# Editing a minibinder against a YtzH-like protein

The starting design is a 93-residue minibinder that lays two helices against a largely helical face of its target, a YtzH-like protein from Bacillaceae. Every structure and every effect on binding described here comes from computation, with no experiment behind it.

Target sequence: MPLDYSHQMGVLKDILSDHQLDCCGTASECAQVGRLIESMLANSTTNERLKDTLHHIYAYTQTAKDCPDLNQHIHTNQQNLSQWVNDLSTLS

Starting binder: SFNIDLSNAVKIKSLFKSEPLRKSVLRLFYKLGDIIYEGDEKAEEKVKKALEEFLKEKGVSFSSIPVTLNSEEEAMKFLDNAISLLYKIFKNQ

Computed backbone of the complex, before any changes:
Amino acid sequence: MPLDYSHQMGVLKDILSDHQLDCCGTASECAQVGRLIESMLANSTTNERLKDTLHHIYAYTQTAKDCPDLNQHIHTNQQNLSQWVNDLSTLS
Amino acid sequence: SFNIDLSNAVKIKSLFKSEPLRKSVLRLFYKLGDIIYEGDEKAEEKVKKALEEFLKEKGVSFSSIPVTLNSEEEAMKFLDNAISLLYKIFKNQ
Repeated sequence: MPLDYSHQMGVLKDILSDHQLDCCGTASECAQVGRLIESMLANSTTNERLKDTLHHIYAYTQTAKDCPDLNQHIHTNQQNLSQWVNDLSTLS
Repeated sequence: SFNIDLSNAVKIKSLFKSEPLRKSVLRLFYKLGDIIYEGDEKAEEKVKKALEEFLKEKGVSFSSIPVTLNSEEEAMKFLDNAISLLYKIFKNQ
């Protein structure tokens, strides 16, 4: 099922924004973000500056997989999450 | 490619307008997606249990929910039907 890029971006931003605002989330949400990013990076039309942001978010979600306290990991990254959501909005 | 999380999220966002309910349904379906992507031999049992726990937490009496995950098409169909079922159960929230 190929959904367009704007839907992928919307879901990505919604999850990240919710984590930033709520300062909490779930491991499955982080896994979903990772899967979305893998799909977006496989798309040859994704611009290069956006790819840099996507790689930073991806690394953040991969760290979350091994994190004993996911909500603390989210808290530590709240400013990054805010910046990434802004970058996704402006670079897309 | 097989992107069940995106498909589920788009449908859930269009159907569930109450933010607390929408968030909880989204979180459930991200968990279901994760179970399906792992794809171990107990995936059907884990999906059924997660759905049953969600309904129990919401105080909903339910019948046994059949789970069929033998192919990508069956998994997508099951999840689409499950979203529709939850919508019918909670549509006035």

On the binder's first helix, L6, A9 and V10 cover a patch formed by target H7, Q8 and V11. Binder D5 rests on target Q32 and pairs with R35, while binder K13 pairs with target D14. On the second helix, K23, R27 and D34 form salt bridges with target D22, E29 and R35 respectively, and binder Y30 and Y37 add aromatic packing. Each round edits the parent sequence, meaning the best design so far.

## Round 1: N3D

What happens when binder N3, a loop residue that only grazes target Q8, L36 and S39, becomes aspartate?

The edit is predicted to be harmless but brings no gain, so it is not kept. D3 merely brushes target P2, and its charge appears to find no partner in this setting.

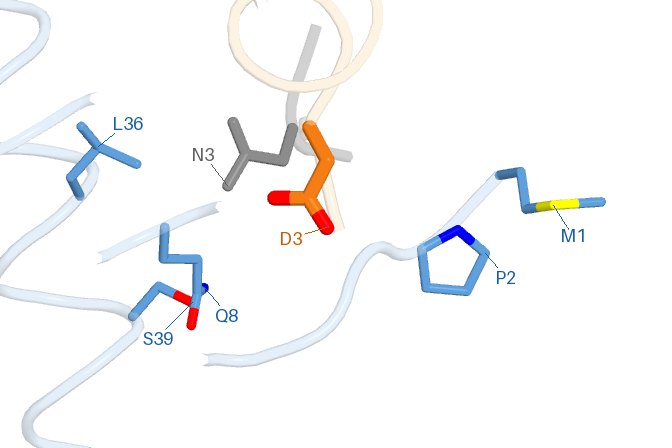
N3D near target P2, Q8, L36 and S39, with the old side chain gray, the new one orange and target residues blue. In every panel, a dashed line is a polar contact in that particular model; only those that persist from model to model count as bonds in the text.

## Round 2: R27E

Binder R27, on the second helix, lies against target E29 and forms a salt bridge with it. What does glutamate do here?

It is predicted to impair binding severely, and R27 stays. No reliable bound arrangement emerges, probably because the edit replaces an attraction with two negative charges facing each other.

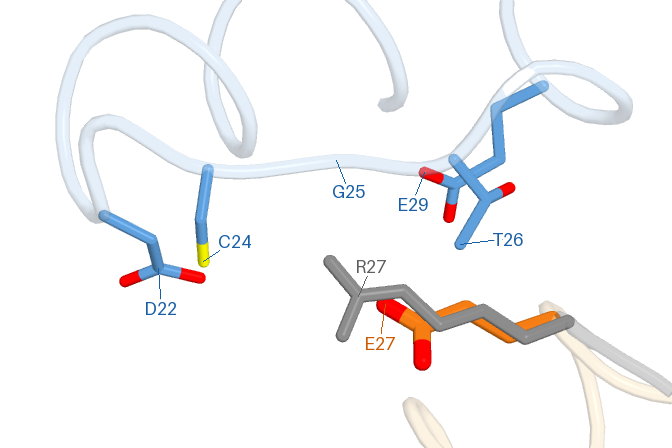
R27E beside target D22, T26 and E29.

## Round 3: Y37M

How does methionine compare with binder Y37, which leans on target R35 from the second helix?

Predicted binding is about the same, and the parent sequence keeps tyrosine. M37 also rests against R35, suggesting that this contact needs neither the ring nor its hydroxyl.

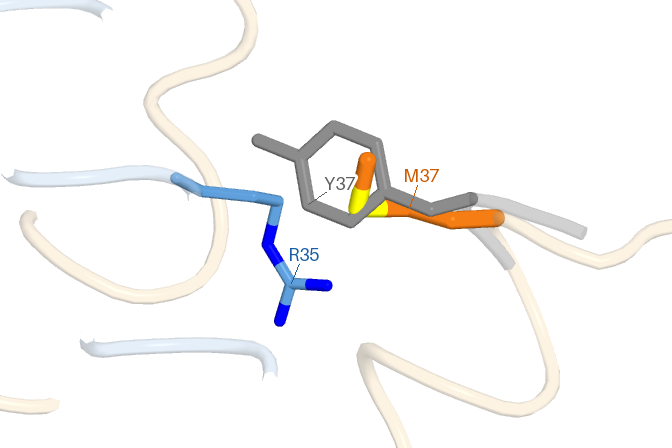
Y37M next to target R35.

## Round 4: K23E

Binder K23 reaches from the second helix to form a salt bridge with target D22. What follows from reversing its charge?

The variant is predicted to bind far worse and is dropped. Its placement on the target is uncertain, but repulsion from D22 and the nearby target D18 is a plausible cause.

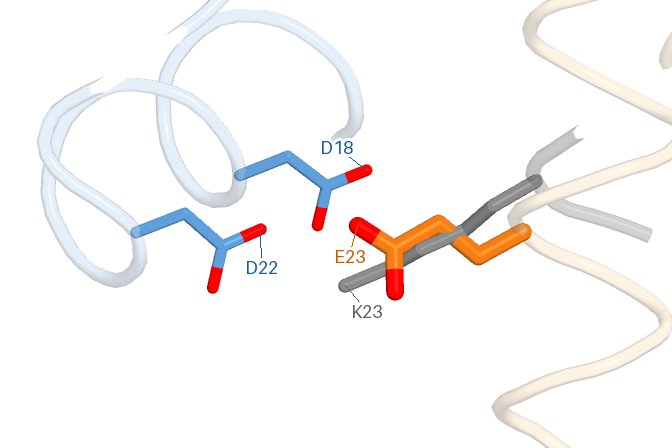
K23E with target D18 and D22.

## Round 5: Y30F

Binder Y30, on the second helix, nestles among target I15, S28, E29 and Q32. What if phenylalanine takes its place?

This is predicted to diminish binding, so Y30 remains. The variant has no dependable pose from which to read contacts. Since only the hydroxyl is removed, that group may suit the polar residues around the ring.

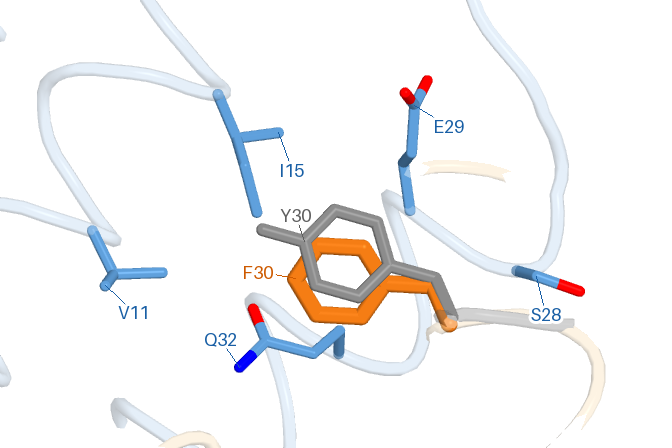
Y30F, overlaid on the earlier design's pose, among target V11, I15, S28, E29 and Q32.

## Round 6: S7I

Binder S7 sits on the first helix without any lasting target contact. What comes of a larger, nonpolar isoleucine?

The edit is predicted to be neutral and is left behind. I7 makes no stable contact either, so its extra surface apparently goes unused.

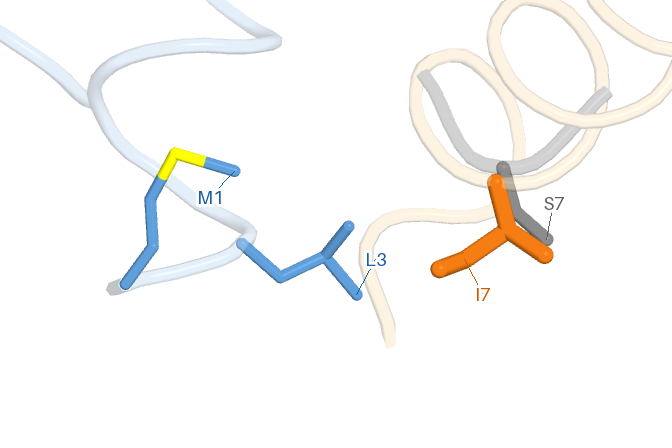
S7I with target M1 and L3.

## Round 7: K23T

What if the lysine that pairs with target D22 becomes threonine, which is small, polar and uncharged?

The change is predicted to be very harmful and is discarded. The complex cannot be modelled with confidence. Threonine adds no negative charge, so repulsion alone seems unable to explain this position's sensitivity.

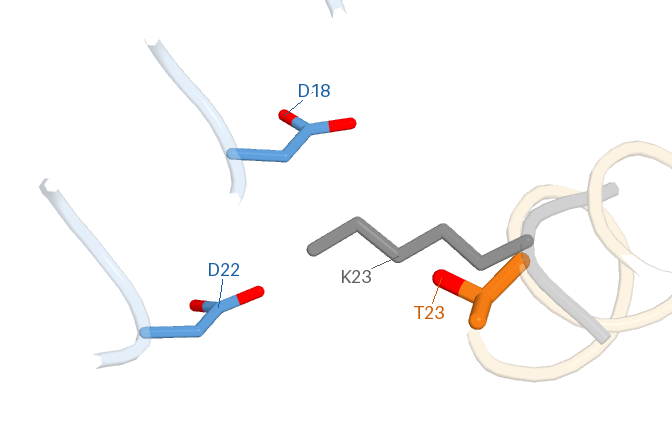
K23T near target D18 and D22.

## Round 8: K23N

How does asparagine, whose amide can donate hydrogen bonds, fare in place of binder K23 opposite target D22?

It is predicted to impair binding sharply, and lysine stays. No trustworthy pose results, and a short, neutral amide probably lacks both the reach and the charge of lysine.

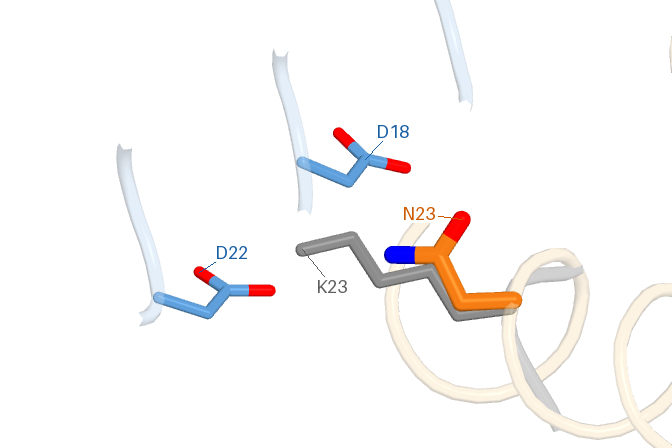
N23 from the K23N edit, superimposed on the earlier design's pose, with target D18 and D22.

## Round 9: K23V

And what does nonpolar valine do in place of the same lysine and its salt bridge to target D22?

This variant is also predicted to bind much worse, lacks a settled pose and is set aside. Acidic, polar and nonpolar replacements all give up the positive charge, which points to the lost salt bridge as their shared problem.

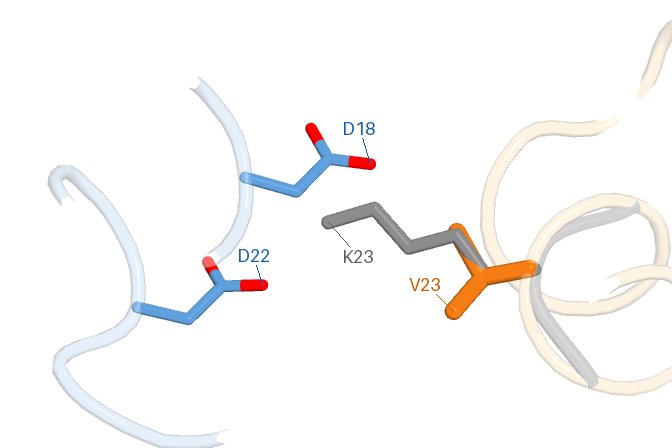
K23V, placed on the earlier design's pose, beside target D18 and D22.

## Round 10: S7D

What is the effect of an aspartate at binder S7, which has no regular partner on the target?

Little changes in predicted binding, and serine is retained. D7 stays unengaged, as isoleucine does, so the position seems to lie outside the working interface.

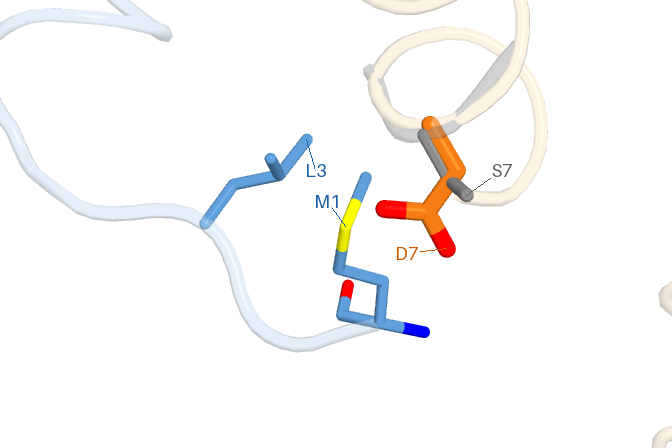
S7D near target M1 and L3.

## Round 11: D5G

Binder D5, on the first helix, touches target Q32 and forms a salt bridge with R35. What happens when glycine removes its side chain?

The edit is predicted to improve binding, and D5G enters the parent sequence. G5 has no persistent target contact, but its surroundings shift. Binder I4 gains a backbone hydrogen bond to target Q32, binder L6 trades target H7 and Q8 for Q32, and binder R27 meets target T26. Binder A9 loses its contact with target V11. Glycine's small size and flexibility may let the start of the helix settle in a way that outweighs the lost bridge.

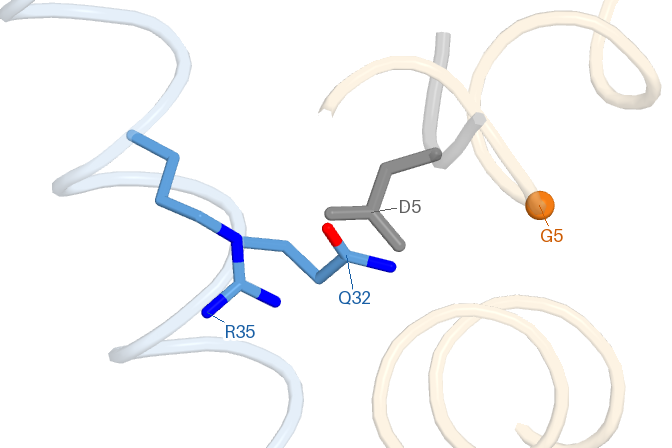
D5G beside target Q32 and R35.

## Round 12: N3D

With G5 in place, binder N3 only skims target P2 and L3. What does aspartate do in this loop now?

It is predicted to boost binding greatly, making N3D/D5G the parent sequence. D3 hydrogen-bonds to target Q32, while the backbone hydrogen bonds linking binder I4 and Y30 to that residue disappear. Binder L6 leaves Q32 and returns to target H7 and Q8, and binder A9 regains target V11.

The same edit is neutral in round 1, so its benefit depends on D5G. Perhaps removing D5 frees access to Q32, or spares D3 a neighbouring negative charge.

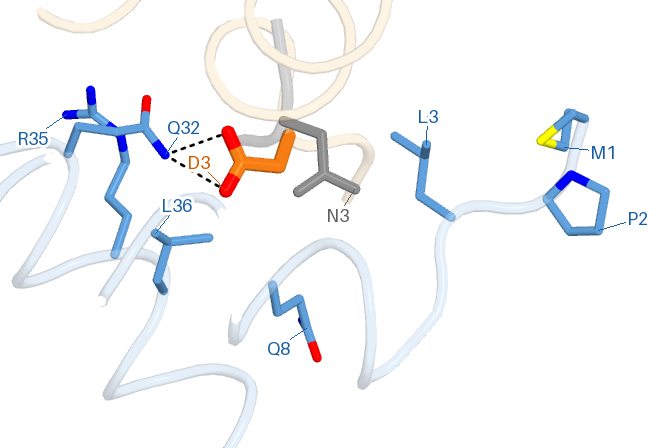
N3D with target P2, L3, Q8, Q32, R35 and L36.

## Round 13: E72K

Binder E72 lies on the fourth helix, away from the target. How does a switch to lysine play out?

The reversal is predicted to be harmless, without a benefit, and is not carried forward. K72 is also out of contact, which likely explains why its charge matters so little.

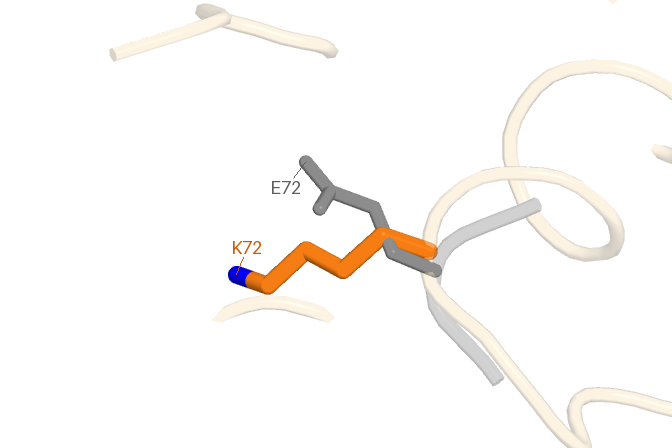
E72K, with no target residue close enough to draw.

## Round 14: D34Q

Binder D34, on the second helix, sits against target S28, hydrogen-bonds to it and forms a salt bridge with R35. What if it becomes glutamine?

The edit is predicted to diminish binding steeply, so D34 stays. No convincing bound pose is found. Glutamine cannot form the salt bridge, and its extra length may also spoil the fit at S28.

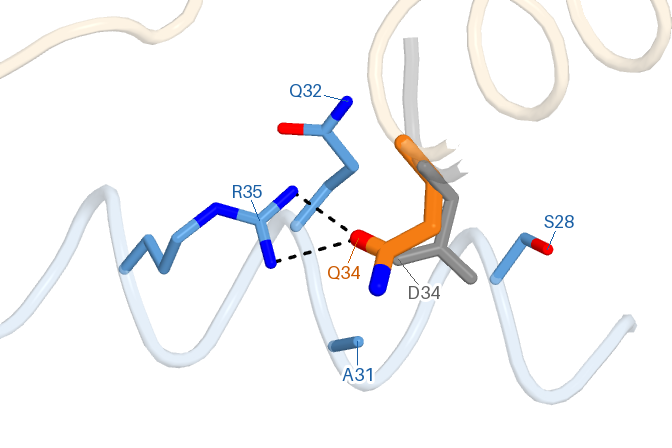
D34Q among target S28, A31, Q32 and R35.

## Round 15: F29M

Binder F29 belongs to the second helix but has no sustained contact with the target. What does methionine do there?

The variant is predicted to bind far worse and is rejected. M29 does not engage the target either, yet binder D3, A9 and V10 lose their respective contacts with target Q32, V11 and H7. The effect looks indirect: the phenylalanine ring may brace the binder's fold and so position the first helix.

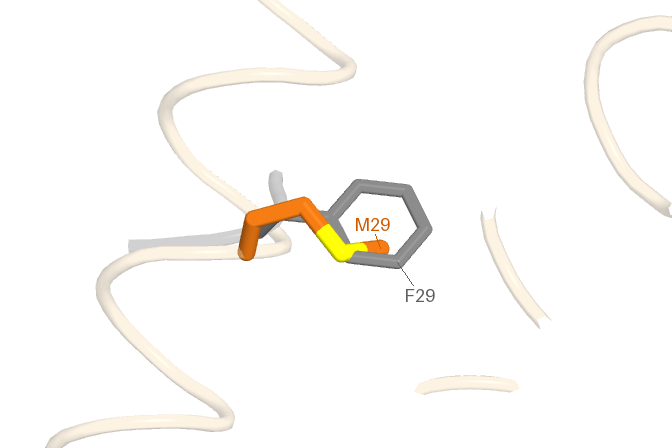
F29M, with no target residue within drawing range.

## Round 16: K17P

What follows when binder K17, in the loop between the first two helices and clear of the target, becomes proline?

Binding is predicted to stay much the same, and the parent sequence is unchanged. P17 forms no lasting target contact, and the loop seems to accept its stiffer backbone.

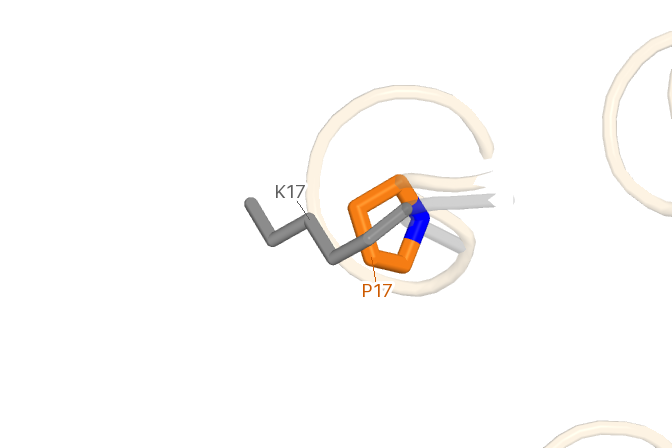
K17P, with no target residue near enough to show.

## The final design and what the target favors

The best design overall carries N3D/D5G and is predicted to bind far better than the start, with a confidently modelled interface.

Final binder: SFDIGLSNAVKIKSLFKSEPLRKSVLRLFYKLGDIIYEGDEKAEEKVKKALEEFLKEKGVSFSSIPVTLNSEEEAMKFLDNAISLLYKIFKNQ

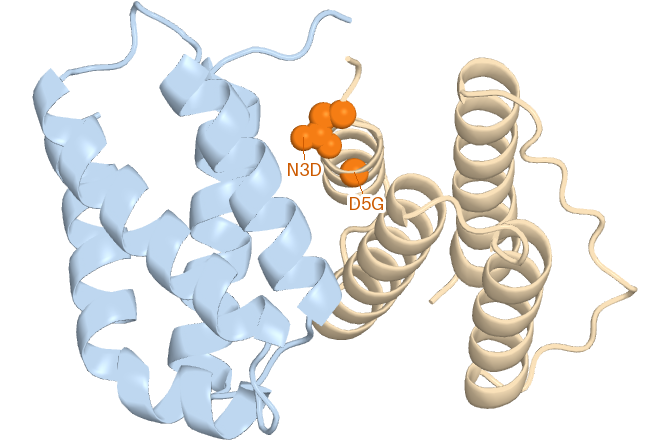
The whole final complex, with the target pale blue, the binder pale orange and the N3D/D5G changes as orange spheres.

The predictions favor a binder that matches the target's charges: positive K23 and R27 opposite target D22 and E29, and negative D34 by target S28 and R35. Binder K13 also pairs with target D14, though no edit tests it. Near the N-terminus, they favor glycine at binder position 5 together with an aspartate at position 3 that hydrogen-bonds to target Q32.

Packing comes from nonpolar binder L6, A9 and V10, all untested, around target H7 and V11, and from binder position 30, where tyrosine is preferred to phenylalanine. Either tyrosine or methionine serves at position 37, and positions 7, 17 and 72 tolerate the replacements tried. The predictions argue against reversing the charge at binder positions 23 or 27, neutralizing 23 or 34, and replacing F29 with methionine, even though that residue makes no steady contact of its own.